# Mutating a nanobody against a COQ10 START domain protein

The target is Coenzyme Q-binding protein COQ10 START domain-containing protein.

Target sequence: MPSVYLLQQTQFIPAPLEVVWDFFSNPNNLERITPAYMRFRVTSPPYEGRVYPGQMITYTVCPIARIPMEWVTEITHVQQHDYFVDEQRVGPYRLWHHGHHFVEVPGGVQMQDTVHYRLPLGWLGRLAHVLFVRRQLENIFAYRLRVVEDLFGK

Starting nanobody, numbered sequentially along the chain: QVQLQESGGGLVQPGGSLRLSCAASGRFFGPENMGWFRQAPGKGREFVASINIDGGSTDYTDSVKGRFTISRDNAKNTMYLQMNNLKPEDTATYYCARSVFSSDPRKEEYYLHWGQGTQVTVSS

Predicted starting complex, target first:
């Protein structure tokens, strides 16, 4: 069994690259694309710019049983209008590496989310993945896709 | 996907009033700005007013402050622009638009959904 899982989602967004980049590279927009049941809330000091390498973003989430958990993200790589990467520093995963890639195409932008993740707790984590975690992640990204469609169009 | 339709334009005398309506199709309500822009013949399109529904905040270009009032009826999914004390310089095609952002209400590039426009003519 692989110890590092991969989740990918690609979405066409019929909007100018600058606008798409400005939306996704602004951490304050994360709450808008995260399902309400997770009670996602940014807790780090207010910041009104775009993501930058070395940026630390903290927030709380309630993924299970309304129990708040801390999540600390570092933005590790940024190439403006091309891609950025966020990585977990504190949180429920042993590994979380999320690449956000944006490719200008006729009529809009092809956005690709690529998540490499690893669960804690060895074989118990693998069991939880088969039974639960993969589906929850897929549901979160499906919700994100729908919100993005409502905002930008298809 | 939201579609926008303006109505309420027309011909009015200076000092008169008009109320523009912008009906939005679709079920989405969000924190993003909605706004009115206008374009006079031979000129570029300019910002008039915006409303951020979740924050309750409004913004107006200086030339319309105190004369124009923007409002929204979430139950009808409709935005309004009450235009009072109209002047000949208010003559333009008025467009309603929806931004994808809850910030930067005057930044036209952020408005990706536009109506087709309604003509307002203030005869002098």
């Amino acid at each position: 069994m692989p110890s590092v899982y991969l989740l990918q989602q690609t979405q066409f967004i019929p909007a100018p690259l600058e606008v798409v980049w400005d939306f996704f590279s602004n951490p304050n927009n994360l709450e808008r694309i995260t399902p309400a049941y997770m009670r996602f809330r940014v807790t780090s000091p207010p910041y009104e710019g775009r993501v930058y390498p070395g940026q630390m973003i903290t927030y709380t989430v309630c993924p299970i049983a309304r129990i708040p958990m801390e999540w600390v993200t570092e933005i590790t790589h940024v190439q403006q209008h091309d891609y950025f990467v966020d990585e977990q520093r504190v949180g429920p995963y042993r590994l979380w590496h999320h690449g956000h890639h944006f490719v200008e195409v006729p009529g809009g932008v092809q956005m690709q989310d690529t998540v490499h993740y690893r669960l804690p707790l060895g074989w118990l984590g693998r069991l939880a993945h088969v039974l639960f975690v993969r589906r929850q992640l897929e549901n979160i990204f499906a919700y994100r896709l729908r919100v993005v469609e409502d905002l930008f169009g298809k | 996907q939201v579609q926008l339709q303006e109505s309420g334009g027309g011909l009015v005398q200076p000092g008169g009033s008009l109320r523009l309506s912008c009906a939005a199709s679709g079920r989405f309500f969000g924190p993003e700005n909605m706004g009115w822009f206008r374009q006079a013949p031979g000129k570029g399109r300019e910002f008039v007013a915006s409303i951020n529904i979740d924050g309750g905040s409004t913004d107006y270009t200086d030339s319309v402050k105190g004369r124009f009032t923007i409002s929204r009826d979430n139950a009808k999914n409709t935005m309004y622009l009450q235009m009072n004390n109209l002047k000949p310089e208010d003559t333009a095609t008025y467009y309603c638009a929806r931004s994808v952002f809850s910030s930067d209400p005057r930044k036209e590039e952020y408005y990706l959904h536009w109506g087709q426009g309604t003509q307002v003519t203030v005869s002098s």

Every structure and binding outcome here comes from computation, and none from measurement.

## 1. Ser102Gly

Q: The binder's Ser102, in CDR3, only grazes target Arg32. How does predicted binding shift, if at all, with Ser102Gly?

A: It shifts sharply downward, and the mutant has no reliable modelled pose. So slight a contact does not explain the loss, though serine may help shape the loop. The starting design remains the parent, the best design so far.

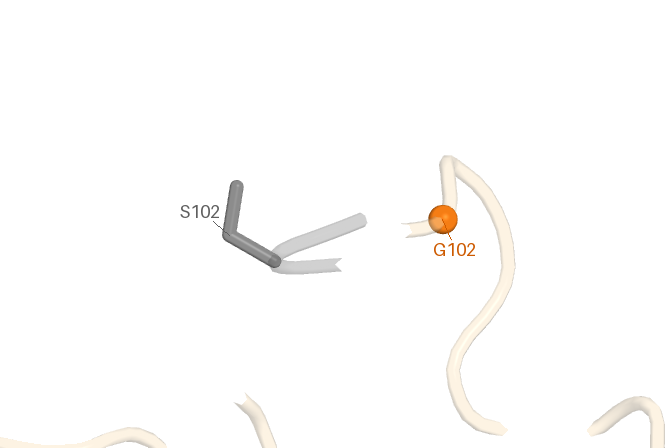
Ser102Gly laid onto the parent's pose, with the old side chain gray and the new one orange; target residues, blue in close-ups, are too distant to appear. Only one of the repeated predictions is pictured each time, with dashes for its possible hydrogen bonds; a bond that most other predictions lack is treated as absent in the text.

## 2. Phe101Ile

Q: Phe101 in CDR3 rests against target Val19, Asp22 and Phe23. Is the target predicted to be held more firmly after Phe101Ile?

A: No, far less firmly, and no convincing complex emerges. Isoleucine is also hydrophobic, so this patch probably needs the breadth and flat face of the aromatic ring.

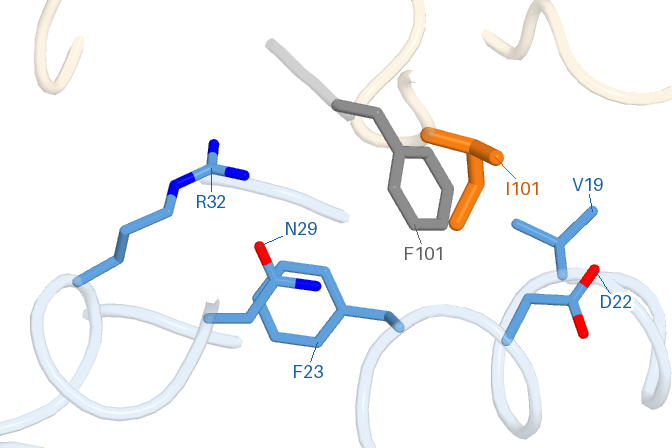
Phe101Ile with target Val19, Asp22, Phe23, Asn29 and Arg32.

## 3. Tyr110Phe

Q: Tyr110 in CDR3 lies against target Val19 and Asp22 and hydrogen-bonds to the latter. What would you anticipate from Tyr110Phe?

A: A large decline in predicted binding, with the binder's placement uncertain. Phenylalanine keeps the ring and lacks only the hydroxyl, which suggests that the hydrogen bond to Asp22 matters.

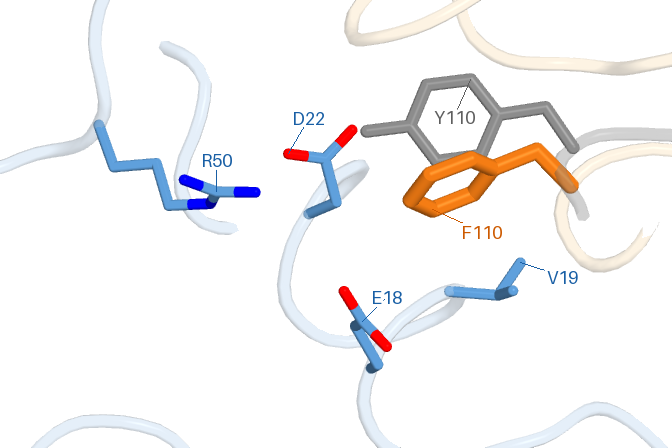
Tyr110Phe with target Glu18, Val19, Asp22 and Arg50.

## 4. Tyr110Asn

Q: Tyr110Asn puts a small amide in place of the same tyrosine, beside target Val19 and Asp22. True or false: this would impair predicted recognition?

A: True, and severely. No dependable pose is found. Asparagine can donate hydrogen bonds, but it probably lacks the reach to meet Asp22 and the surface to cover Val19. Ring and hydroxyl seem to be needed together.

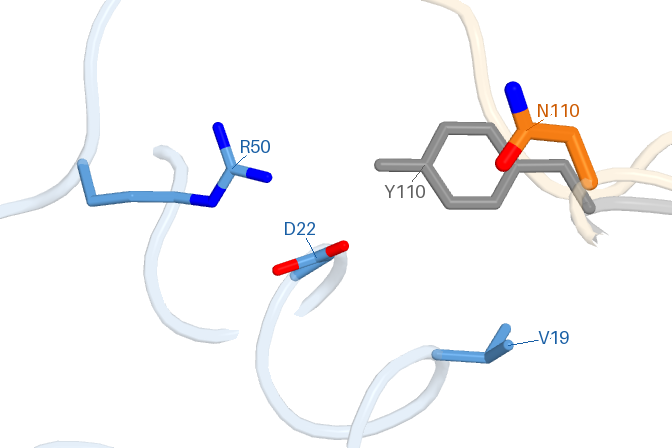
Tyr110Asn laid onto the parent's pose, with target Val19, Asp22 and Arg50.

## 5. Leu112Ser

Q: Leu112 in CDR3 leans on target Phe152. Which way, if either, does Leu112Ser move binding?

A: Predicted binding moves far downward, and the model cannot place the mutant with confidence. Small, polar serine likely gives up the nonpolar contact that leucine makes with the aromatic ring.

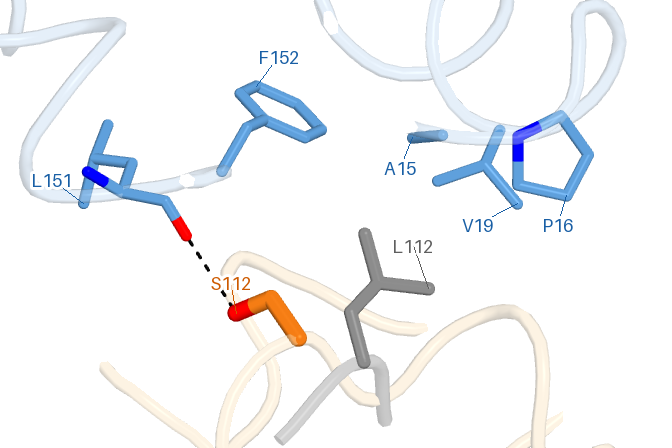
Leu112Ser with target Ala15, Pro16, Val19, Leu151 and Phe152.

## 6. Leu112Lys

Q: Leu112Lys swaps the leucine on target Phe152 for a longer, charged side chain. Would this mutant be expected to grip more firmly than the parent?

A: No, its predicted grip is much weaker, and its pose is unresolved. Lysine has a hydrocarbon stem, but its charged tip is probably costly to bury against a nonpolar surface.

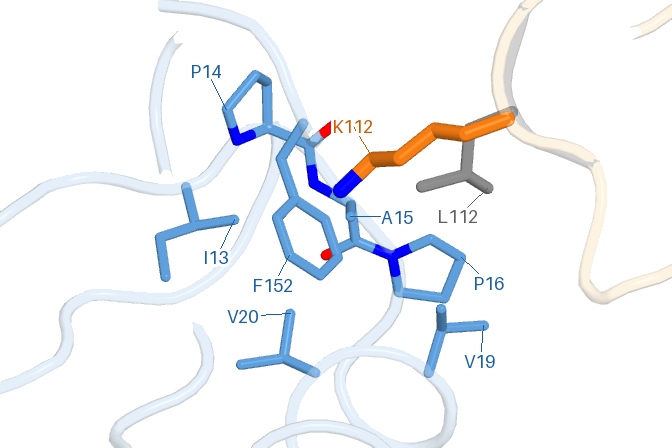
Leu112Lys laid onto the parent's pose, with target residues including Ala15, Pro16, Val19 and Phe152.

## 7. Leu112Ala

Q: Leu112Ala keeps the side chain facing target Phe152 nonpolar and shortens it to a methyl group. What outcome would you expect?

A: A steep decline in computed binding, again without a trustworthy pose. Being nonpolar is apparently not enough, since alanine is likely too short to reach Phe152.

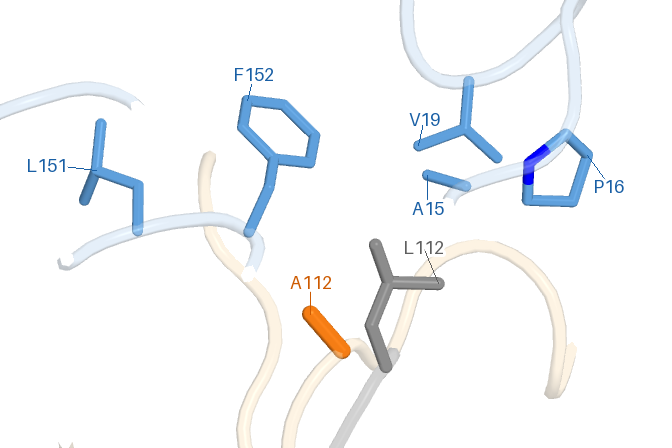
Leu112Ala with target Ala15, Pro16, Val19, Leu151 and Phe152.

## 8. Val100Pro

Q: Val100 in CDR3 touches target Phe152 and makes a backbone hydrogen bond to target Arg32. Is it true that Val100Pro would impair predicted recognition?

A: Not true; recognition is predicted to improve. Pro100 keeps both interactions and also contacts target Leu151, while the binder's Leu112 now reaches target Val19. Proline's ring restricts the backbone, so it may hold CDR3 in a shape that fits this hydrophobic surface. The mutant becomes the new parent.

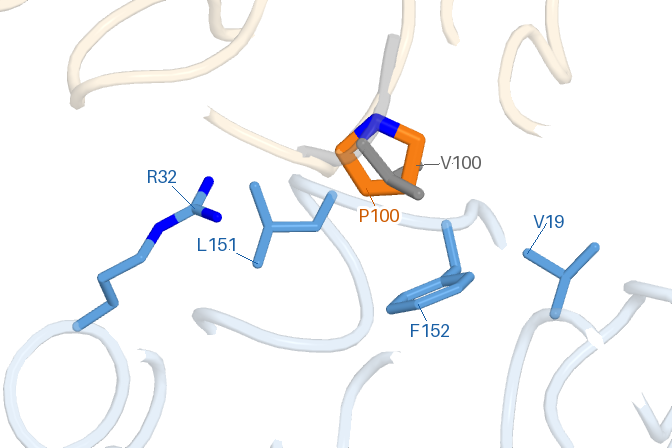
Val100Pro with target Val19, Arg32, Leu151 and Phe152.

## 9. Lys107Ser

Q: Lys107 in CDR3 sits near the like charge of target Arg50 in the starting design, but has no consistent target contact in the current parent. Does Lys107Ser shift binding?

A: The prediction shifts strongly downward, leaving no reliable pose. The contacts do not explain this; lysine may support the loop from within the binder.

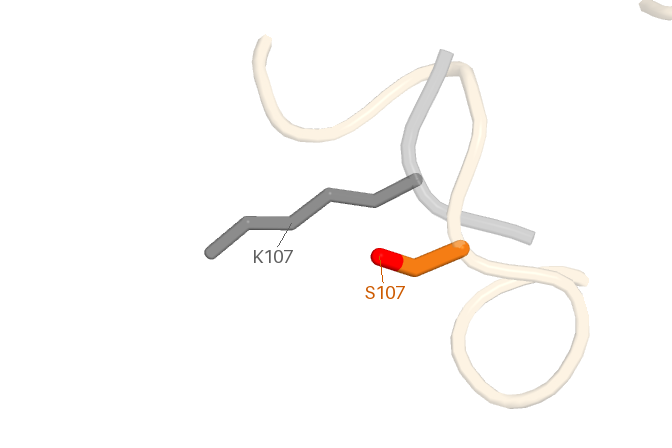
Lys107Ser, with no target residue near enough to be drawn.

## 10. Leu112Val

Q: The parent's Leu112 touches both Val19 and Phe152 of the target. Does Leu112Val leave the target more firmly bound in the model?

A: No, much less firmly, and the modelled arrangement is uncertain. Valine is one carbon smaller and branches closer to the backbone, so it may be unable to span the two residues.

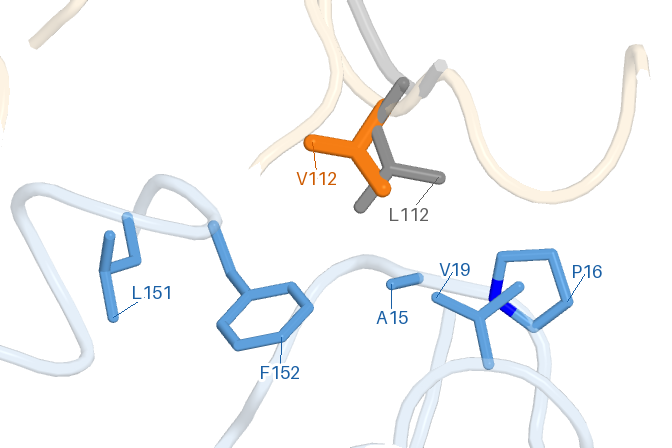
Leu112Val with target Ala15, Pro16, Val19, Leu151 and Phe152.

## 11. Leu112Phe

Q: Suppose you try Leu112Phe, placing an aromatic ring where leucine meets target Val19 and Phe152. What would you anticipate?

A: A large decline in predicted binding, with no well-defined complex. The ring may be too bulky or rigid for the space. With smaller side chains also faring badly, the site appears to select for shape as well as hydrophobicity.

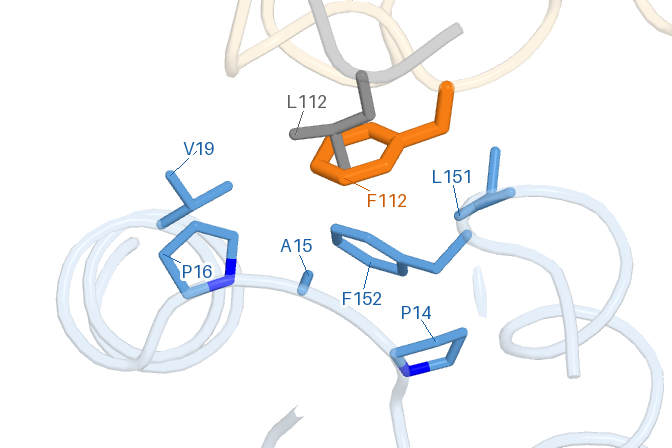
Leu112Phe with target Pro14, Ala15, Pro16, Val19, Leu151 and Phe152.

## 12. Glu32Tyr

Q: The binder's Glu32, in CDR1, forms a salt bridge with the target's Arg32. True or false: Glu32Tyr would impair predicted recognition?

A: True, it is heavily impaired, and the binder cannot be reliably positioned. Tyrosine is uncharged and cannot form the salt bridge, which probably helps anchor CDR1.

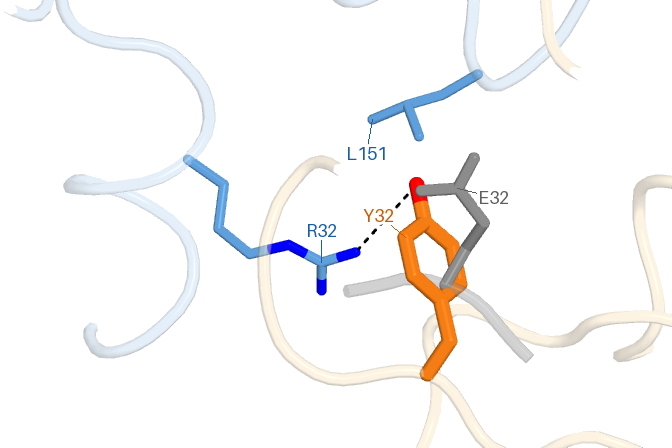
Glu32Tyr with target Arg32 and Leu151.

## 13. Ser102Asn

Q: Ser102 in CDR3 still just brushes target Arg32. How does binding respond, if at all, to Ser102Asn?

A: It is predicted to fall a long way, with no credible pose. Again the contacts offer little explanation. Since neither glycine nor asparagine serves, the loop may depend on a side chain that is both small and able to hydrogen-bond.

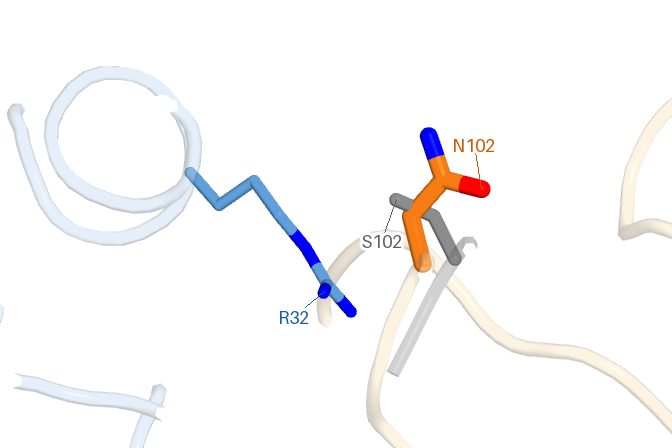
Ser102Asn laid onto the parent's pose, with target Arg32.

## 14. Arg27Lys

Q: Arg27 in CDR1 lies against target Asp150 and forms a salt bridge with it. Would Arg27Lys give a firmer predicted hold than the parent's?

A: No, a far looser one. Lys27 keeps the positive charge but loses the salt bridge and only skims Asp150. Arginine's longer reach and forked guanidinium group probably make the pairing possible.

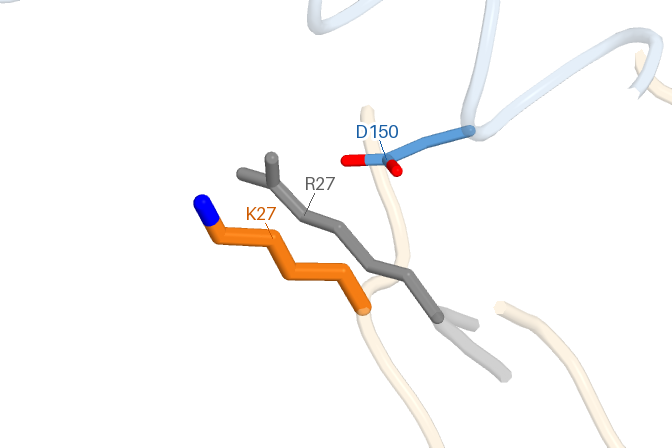
Arg27Lys with target Asp150.

## 15. Glu109Ser

Q: Glu109 in CDR3 makes only glancing contact with target Val19. What result would you expect from Glu109Ser?

A: An improvement in predicted binding. Ser109 touches Val19 just as lightly, so direct contacts do not account for the gain. Removing a negative charge might ease the approach to the target helix bearing Glu18 and Asp22. The mutation is carried forward with Val100Pro in the new parent.

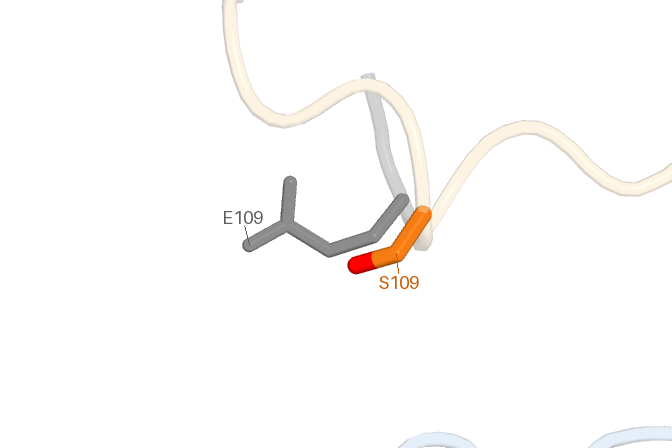
Glu109Ser, with no target residue near enough to be drawn.

## 16. Leu112Ala

Q: In this parent, Leu112 still rests on target Val19 and Phe152. Is it true that Leu112Ala would impair predicted recognition here?

A: True, and by a wide margin, with no dependable pose. The two retained mutations apparently cannot make up for losing leucine's hydrophobic contacts, and the parent stands.

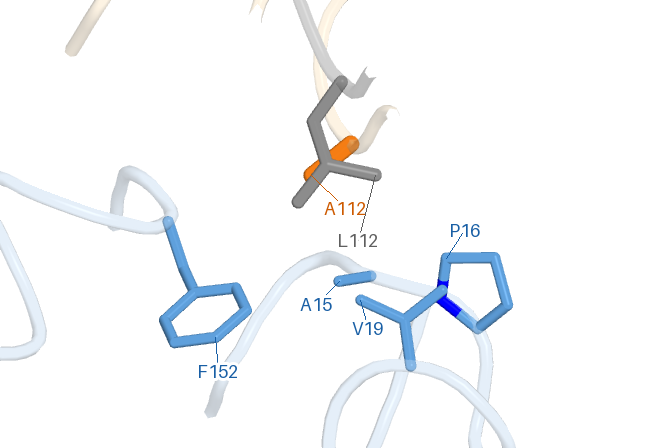
Leu112Ala with target Ala15, Pro16, Val19 and Phe152.

## The resulting design and what the target wants

The best design is Val100Pro+Glu109Ser, which has a confidently modelled interface and is predicted to bind far better than the starting nanobody.

Final sequence: QVQLQESGGGLVQPGGSLRLSCAASGRFFGPENMGWFRQAPGKGREFVASINIDGGSTDYTDSVKGRFTISRDNAKNTMYLQMNNLKPEDTATYYCARSPFSSDPRKESYYLHWGQGTQVTVSS

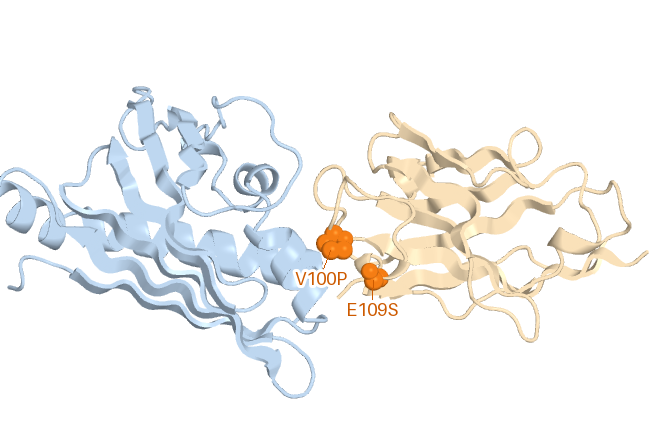
The whole final complex, with the target pale blue, the binder pale orange and the side chains of Val100Pro+Glu109Ser as orange spheres.

The predictions favor a CDR3 that closely fits the target's hydrophobic helical residues Val19, Phe23, Leu151 and Phe152. On the binder, that means proline at 100 against Leu151 and Phe152, an aromatic ring at 101 over Val19 and Phe23, and leucine at 112 spanning Val19 and Phe152. The binder's His113 also touches Phe152, though no mutant tests it.

They also favor specific polar partners. Binder Tyr110 hydrogen-bonds to target Asp22 and, in the final design, Arg50. Target Arg32 takes a salt bridge from binder Glu32 and backbone hydrogen bonds from Pro100 and Phe29. Arginine is preferred to lysine at binder position 27, although in the final model it is the untested Phe29 that lies against target Asp150. At the binder's less engaged positions, the preferred residues are Ser102, Lys107 and Ser109, for reasons the contacts leave open.

The changes to avoid, by these predictions, are shrinking, enlarging or adding polarity to Leu112, removing the ring of Phe101 or the hydroxyl of Tyr110, and giving up the charge of Glu32. Neither a chemically similar replacement nor a position with little target contact should be assumed safe.